The target is a DUF1652 domain-containing protein from Pseudomonas. The site combines a helical face, bearing both hydrophobic and acidic side chains, with a neighbouring strand and loops. The binder is an antibody Fv.

Target sequence: MIAQAQLRRLIEQGFAPLACAFSTGADSTLTLRVYEPQSGRVDLVVTGINLRRLETEADVQAMIEELRYELQSNSINQLYLS

Starting design: VH: QVQLVQSGAEVKKPGSSVKVSCKASGYTFSDGSISWVRQAPGQGLEYLGYIRINIEATNYNDKFKGRVTITADKSTSTAYMELSSLRSEDTAVYYCARSDVYKGPYALDVWGQGTMVTVSS VL: DVVMTQSPLSLPVTLGQPASISCRSSQSIDPSNGGSSLYWFQQRPGQSPRRLIYKVSNRDSGVPDRFSGSGSGTDFTLKISRVEAEDVGVYYCMQEYLGTLTFGQGTKLEIK

Computed backbone of the complex, before any changes:
Amino acid sequence: MIAQAQLRRLIEQGFAPLACAFSTGADSTLTLRVYEPQSGRVDLVVTGINLRRLETEADVQAMIEELRYELQSNSINQLYLS
Amino acid sequence: QVQLVQSGAEVKKPGSSVKVSCKASGYTFSDGSISWVRQAPGQGLEYLGYIRINIEATNYNDKFKGRVTITADKSTSTAYMELSSLRSEDTAVYYCARSDVYKGPYALDVWGQGTMVTVSS
Amino acid sequence: DVVMTQSPLSLPVTLGQPASISCRSSQSIDPSNGGSSLYWFQQRPGQSPRRLIYKVSNRDSGVPDRFSGSGSGTDFTLKISRVEAEDVGVYYCMQEYLGTLTFGQGTKLEIK
């Protein structure tokens, strides 16, 4: 498993300038909330992230990239309608 | 061409568990999410939860948290929903449905054929 | 928790006439958190549900143009401009908010 401090840093960097909040669940799971820091508007909530599956920095970057595509798709779909 | 094919009907006793499968074809399974929705006889649709396939991250309806476990096997392109501690009110048709990653897990654009689960004493 | 309320619950319609189904959310669907995440599904007798409309007003591929969706805030509408025999079934609205999906109770459309 990747160290928690490094994991937090990578996720925070990956979603900047949006902010991130973390909470831990049972059985090595993580909940991530991605939010706009000035307004507090929550733009993404991901529950049940399996920390045991995040073994390398590359694993974490792949997850971040997928979640960024999800975040951008929601925004883009609302603004440009296709 | 995109298809979700579910496992066959089940008859269960109260207190037992059921595990329903949902095999995907016609698209890149890891690029999507699979959601589970049920429908009791003569009733409406009720959301259970979903799994983001690639990262294996799950979300559950709070009503079912603790009784529902959703998993996926990328090598067989199959998602699973397991419901434990079954009660008679869990009698329903259980559906899986797909969402494209780029449209978010809420899209539900392709549905499986449904799996009837009957819980009777 | 968000509650989605449909009306009417039963909708008998004469062939060729318009139909309108209302969906009300207990909380405003705010465009600033990913837009209006309101969907409409059709379930024909004995079939799985089928998505008709996504994001309030966008018709899915293969959905006839007699179906249209509209609304904002808490109030949303599905309209069928001219009902055909194949439109018989139950119609559901659904809201997605931060990973949670909530369906309305359903509206049963029948030909009278």
């Amino acid at each position: 498993m990747i160290a928690q401090a490094q994991l937090r840093r990578l996720i925070e960097q990956g979603f900047a300038p949006l902010a991130c909040a973390f909470s831990t669940g049972a059985d090595s799971t993580l909940t991530l909330r991605v939010y706009e820091p000035q307004s507090g508007r929550v733009d993404l909530v991901v529950t049940g992230i399996n920390l045991r599956r995040l073994e390398t920095e590359a694993d974490v970057q792949a997850m971040i990239e997928e979640l960024r595509y999800e975040l951008q798709s929601n925004s883009i779909n609302q603004l440009y309608l296709s | 061409q995109v298809q979700l094919v579910q496992s066959g009907a089940e008859v269960k006793k109260p207190g037992s568990s059921v595990k329903v499968s949902c095999k995907a074809s016609g698209y890149t399974f890891s690029d999507g999410s699979i959601s589970w929705v049920r429908q009791a006889p003569g009733q409406g649709l009720e959301y259970l939860g979903y799994i983001r396939i690639n990262i294996e991250a799950t979300n559950y309806n709070d009503k079912f948290k603790g009784r529902v476990t959703i998993t996926a096997d990328k090598s067989t392109s199959t998602a699973y929903m397991e419901l434990s501690s079954l009660r008679s009110e869990d009698t329903a048709v259980y559906y899986c449905a797909r969402s494209d990653v780029y449209k978010g897990p809420y899209a539900l654009d392709v549905w499986g054929q449904g799996t009837m689960v009957t819980v009777s004493s | 928790d968000v509650v989605m309320t449909q009306s009417p619950l039963s909708l008998p319609v004469t062939l060729g006439q318009p139909a309108s189904i209302s969906c009300r959310s207990s909380q405003s669907i705010d465009p600033s958190n990913g837009g209006s995440s309101l969907y409409w599904f059709q379930q024909r007798p004995g079939q799985s549900p089928r998505r008709l409309i996504y994001k309030v007003s966008n018709r899915d591929s293969g959905v006839p143009d007699r179906f249209s969706g509209s609304g904002s805030g808490t109030d949303f509408t599905l309209k069928i401009s001219r009902v055909e025999a194949e439109d018989v079934g139950v119609y559901y609205c659904m809201q997605e908010y931060l990973g949670t999906l909530t369906f309305g109770q359903g509206t049963k459309l029948e030909i009278k």

All structures and outcomes here are computer predictions, not measurements. Numbering is sequential along each chain; binder residues are marked VH or VL, and unmarked residues are the target's.

## Step 1: VH E56D

Is VH E56D predicted to outperform the starting design at binding? No, they perform alike.

In CDR-H2, VH E56 rests against target R53 and forms a salt bridge with it. The shorter aspartate does the same, suggesting that either acid can reach. The starting design remains the incumbent, the best so far and the basis for the next change.

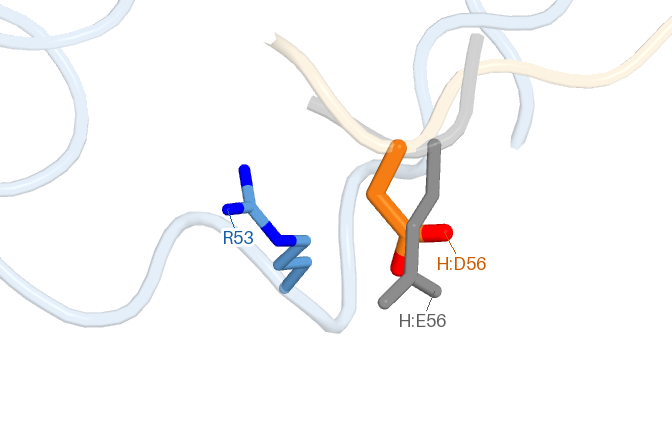
VH E56D beside target R53, with the old side chain gray, the new one orange and target residues blue. Here and below, any dashes link polar atoms that lie close in one sampled model; some don't hold up in repeat predictions, and the text doesn't count them.

## Step 2: VH I55F

With VH I55F, would you expect a stronger or weaker binder? Far stronger, by prediction.

VH I55, also in CDR-H2, lies against M63 and L67 on the target helix. Phenylalanine keeps both and reaches V46, while VH V101 gains contact with E66. A broad, nonpolar ring probably fills this hydrophobic patch better. The change is carried forward.

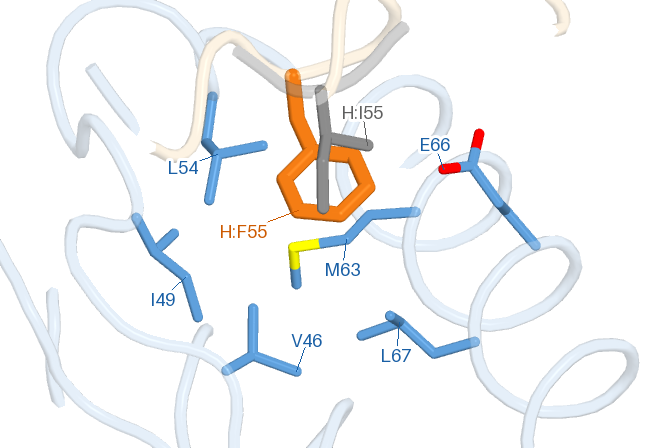
VH I55F among target V46, M63 and L67.

## Step 3: VL S32K

Up, down or flat: where does VL S32K send predicted binding? Down.

The CDR-L1 serine only grazes I76. Lysine instead lies against R41, bringing positive charges together, and VH F55 loses contact with V46. Repulsion is a likely cost, and serine stays.

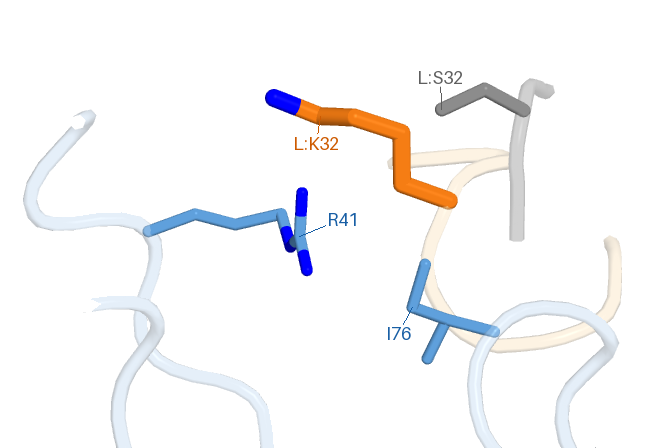
VL S32K with target R41 and I76.

## Step 4: VH A57L and VL S32T

Do VH A57L and VL S32T together beat the incumbent? No, predicted binding falls far short.

VH A57 sits against I49. Leucine adds M63, but its CDR-H2 neighbours are disturbed: VH R52 loses V46, and VH F55 trades V46 and L67 for A62. The VL threonine merely brushes R41 instead of I76. Crowding by leucine is plausible, though the changes are not separated. Neither is kept.

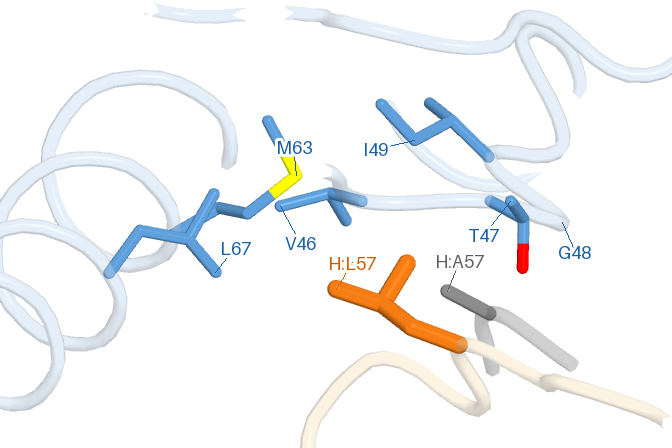
VH A57L near target V46, I49, M63 and L67.

## Step 5: VH F55Y

Would VH F55Y make a stronger or weaker binder? Weaker, as modelled.

Tyrosine retains the ring's contacts with M63 and L67 but not V46. Its hydroxyl may be poorly accommodated in these nonpolar surroundings, since burying a polar group without a partner is costly. Phenylalanine stays.

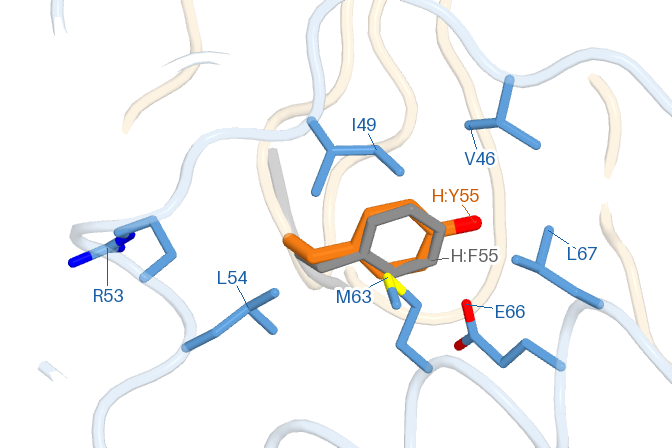
VH F55Y with target V46, M63 and L67.

## Step 6: VH N54R

Does VH N54R move computed binding up, down or not at all? Up.

The CDR-H2 asparagine hydrogen-bonds to E66. Arginine forms a salt bridge there and lies along both A62 and E66, so its charge and length probably both help. VH F55 loses V46 even as the design improves, suggesting that this contact is dispensable. The variant becomes the incumbent.

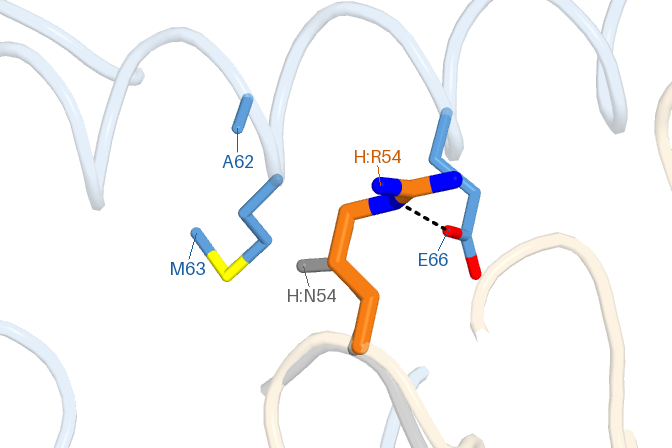
VH N54R beside target A62, M63 and E66.

## Step 7: VL L98I

Is VL L98I expected to bind better than the incumbent? No, it underperforms.

At this CDR-L3 position, both isomers touch V42 and V45. Elsewhere, VH V101 loses contact with E66, but the local contacts do not explain the decline. Leucine stays.

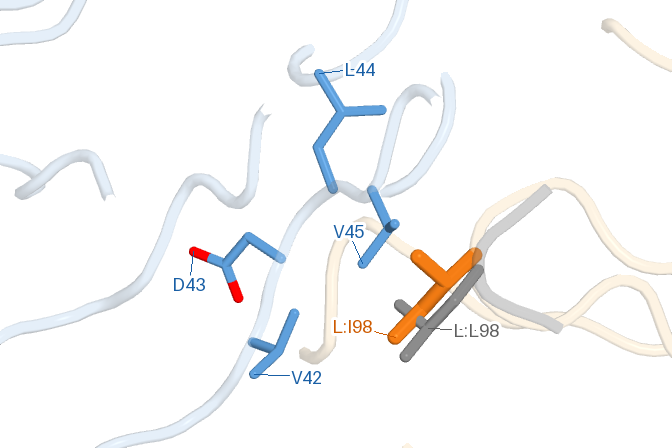
VL L98I alongside target V42 through V45.

## Step 8: VH E56G and VL G35S

If VH E56G and VL G35S are made together, is the binder stronger or weaker? The prediction is weaker.

Glycine gives up the VH E56 salt bridge and only skims G48, N50 and R53. In CDR-L1, where VL G35 has no lasting contact, serine touches and hydrogen-bonds to N74. The lost charge pair may outweigh that gain, although neither change is tested alone. Both are dropped.

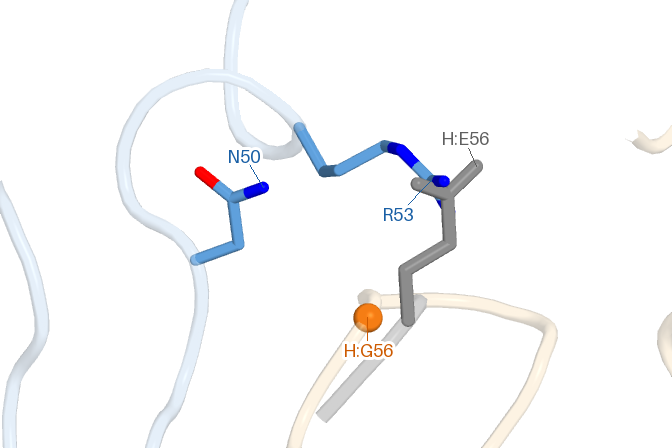
VH E56G with target N50 and R53.

## Step 9: VH F55L

Up, down or flat: what does VH F55L do to modelled binding? Down, by a wide margin.

Leucine holds M63 but no longer reaches L67. VH R54 also loses A62, and VH N59 its hydrogen bond to T47. New VL contacts with R41 and D43 apparently cannot compensate. Hydrophobicity alone seems insufficient without the ring's size and shape, and the incumbent stands.

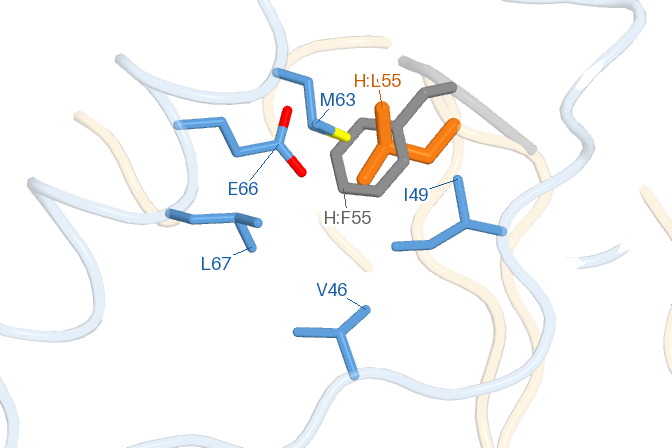
VH F55L among target M63, E66 and L67.

## Step 10: VH K103Y and VL G99D

Does pairing VH K103Y with VL G99D outperform the incumbent? Yes, it is predicted to bind better.

In CDR-H3, VH K103 has no consistent partner, whereas tyrosine rests on S73. Its neighbour VH Y102 gains contact with Q72 and S73, including a backbone hydrogen bond to the latter.

In CDR-L3, VL G99 scarcely meets V45. Aspartate lies against V45 and T47 and hydrogen-bonds to the backbone and side chain of T47. Meanwhile, VH T58 loses a backbone hydrogen bond to T47, and VL L98 loses V42. Either change could account for the net gain, and both are carried forward.

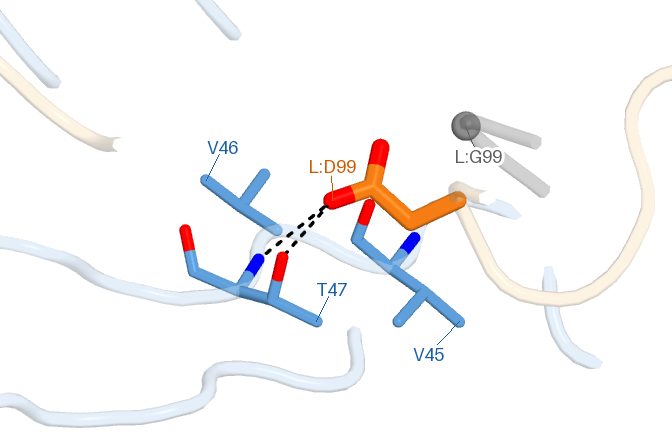
VL G99D beside target V45, V46 and T47.

## Step 11: VH R52N and VH V101Y

Would you call the variant with VH R52N and VH V101Y stronger or weaker? Far weaker, by prediction.

In the incumbent, VH R52 of CDR-H2 touches V46 and forms a salt bridge with E70, while VH V101 of CDR-H3 sits against E66 and Y69. The variant cannot be placed reliably, so its contacts are unknown. Lost charge, added bulk or both could be responsible. Neither change is kept.

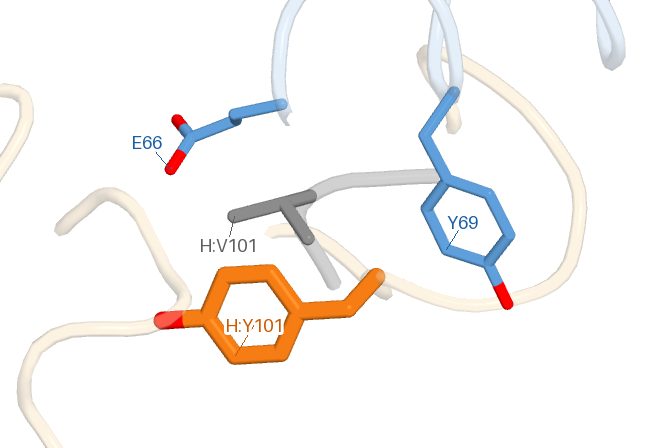
VH V101Y, overlaid on the incumbent's pose, with target E66 and Y69.

## Step 12: VH V101P

Is computed binding up, down or flat with VH V101P? Flat.

Proline, compact and nonpolar like valine, preserves the contacts with E66 and Y69. VH R54 and VH F55 stop packing against E66, and the acidic VH D31 comes near it, with no evident net cost. The incumbent keeps valine.

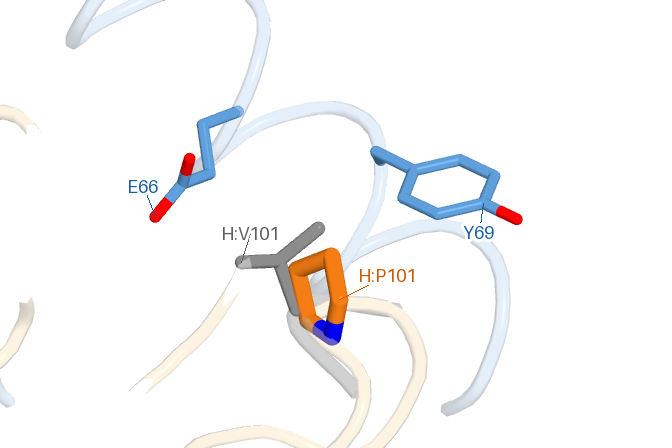
VH V101P beside target E66 and Y69.

## Step 13: VH F55H

Does VH F55H improve on the incumbent? No, its predicted binding is much weaker.

Phenylalanine contacts M63, E66 and L67. Histidine meets A62 and M63, hydrogen-bonding to the M63 backbone. Other helix contacts go too: VH R54 with A62, VH V101 with Y69 and VH Y102 with Q72. A smaller, polar ring seems a poor substitute, and phenylalanine stays.

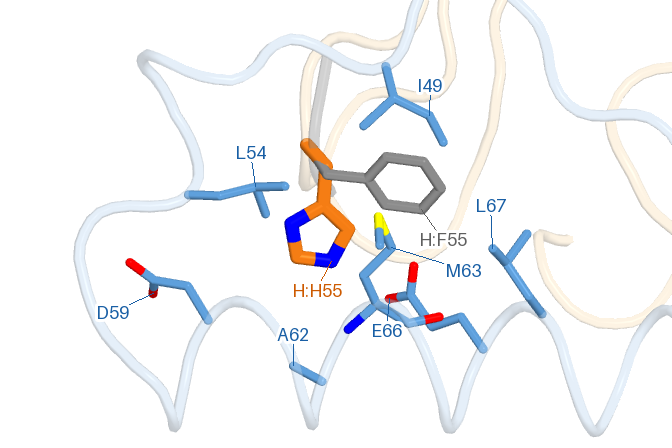
VH F55H among target A62, M63, E66 and L67.

## Step 14: VH A57R and VH V101K

With VH A57R and VH V101K, should the binder be stronger or weaker? Much weaker, as modelled.

Where alanine touches only I49, arginine stretches along V46 through I49 and forms a salt bridge with E70. Lysine loses valine's contact with E66 and hardly reaches Y69. The binder shifts: VH F55 leaves L67 for R53, L54 and D59, VH R52 loses V46, and VH R54 loses A62. One or both long side chains probably disrupt the fit, and neither is kept.

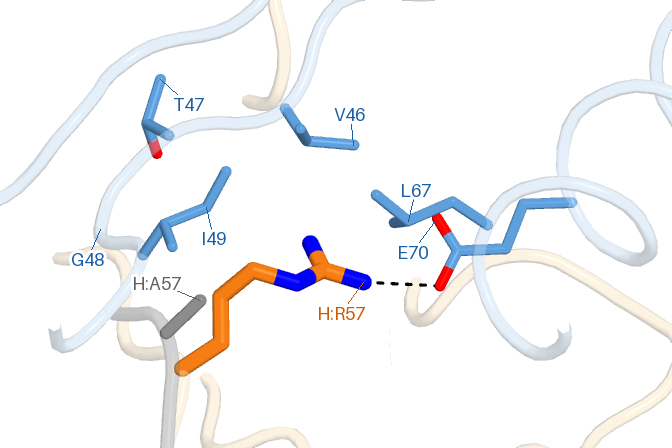
VH A57R with target V46 through I49, L67 and E70.

## Step 15: VH R52H and VL D99Y

Up, down or flat: how do VH R52H and VL D99Y affect predicted binding? Sharply down.

No dependable pose emerges, so any explanation rests on the old contacts. Histidine, shorter and mostly neutral, is unlikely to reproduce arginine's salt bridge with E70, and bulky tyrosine may not preserve aspartate's hydrogen bonds to T47. Their effects cannot be separated, and both are dropped.

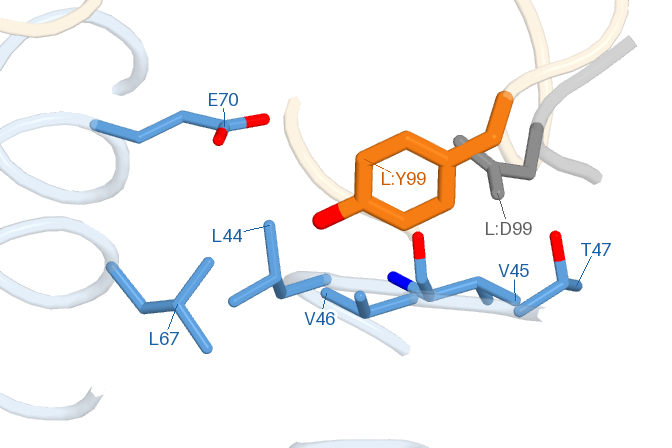
VL D99Y, overlaid on the incumbent's pose, near target V45, V46 and T47.

## What the predictions favor

The best design comes from step 10. It carries VH N54R, VH I55F, VH K103Y and VL G99D, has a confidently modelled interface, and is predicted to bind far better than the start.

Final design: VH: QVQLVQSGAEVKKPGSSVKVSCKASGYTFSDGSISWVRQAPGQGLEYLGYIRIRFEATNYNDKFKGRVTITADKSTSTAYMELSSLRSEDTAVYYCARSDVYYGPYALDVWGQGTMVTVSS VL: DVVMTQSPLSLPVTLGQPASISCRSSQSIDPSNGGSSLYWFQQRPGQSPRRLIYKVSNRDSGVPDRFSGSGSGTDFTLKISRVEAEDVGVYYCMQEYLDTLTFGQGTKLEIK

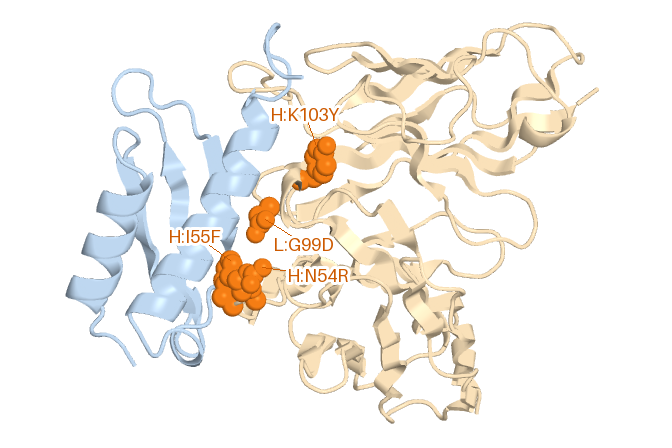
The final complex, with the target pale blue, the binder pale orange and side chains that differ from the start as orange spheres.

The predictions favor an interface centred on CDR-H2, with phenylalanine at VH 55 against target M63 and L67. Around it go complementary charges: arginine at VH 54 for E66, arginine at VH 52 for E70, and either acid at VH 56 for R53. The evidence is clearest for VH 54 and VH 55, where single changes improve the design.

At the flanks, they favor compact valine or proline at VH 101, tyrosines at VH 102 and VH 103 near S73, leucine at VL 98, and aspartate at VL 99 facing T47. VH Y103 and VL D99 are supported only as a pair, and VH Y102 only by its contacts.

They argue against aliphatic or more polar replacements for VH F55, and against lysine at VL 32 near R41. Paired changes also caution against enlarging VH A57 or VH V101 and against removing the charge at VH 52 or VH 56. New contacts appear to be worth little when they cost the fit against the target helix.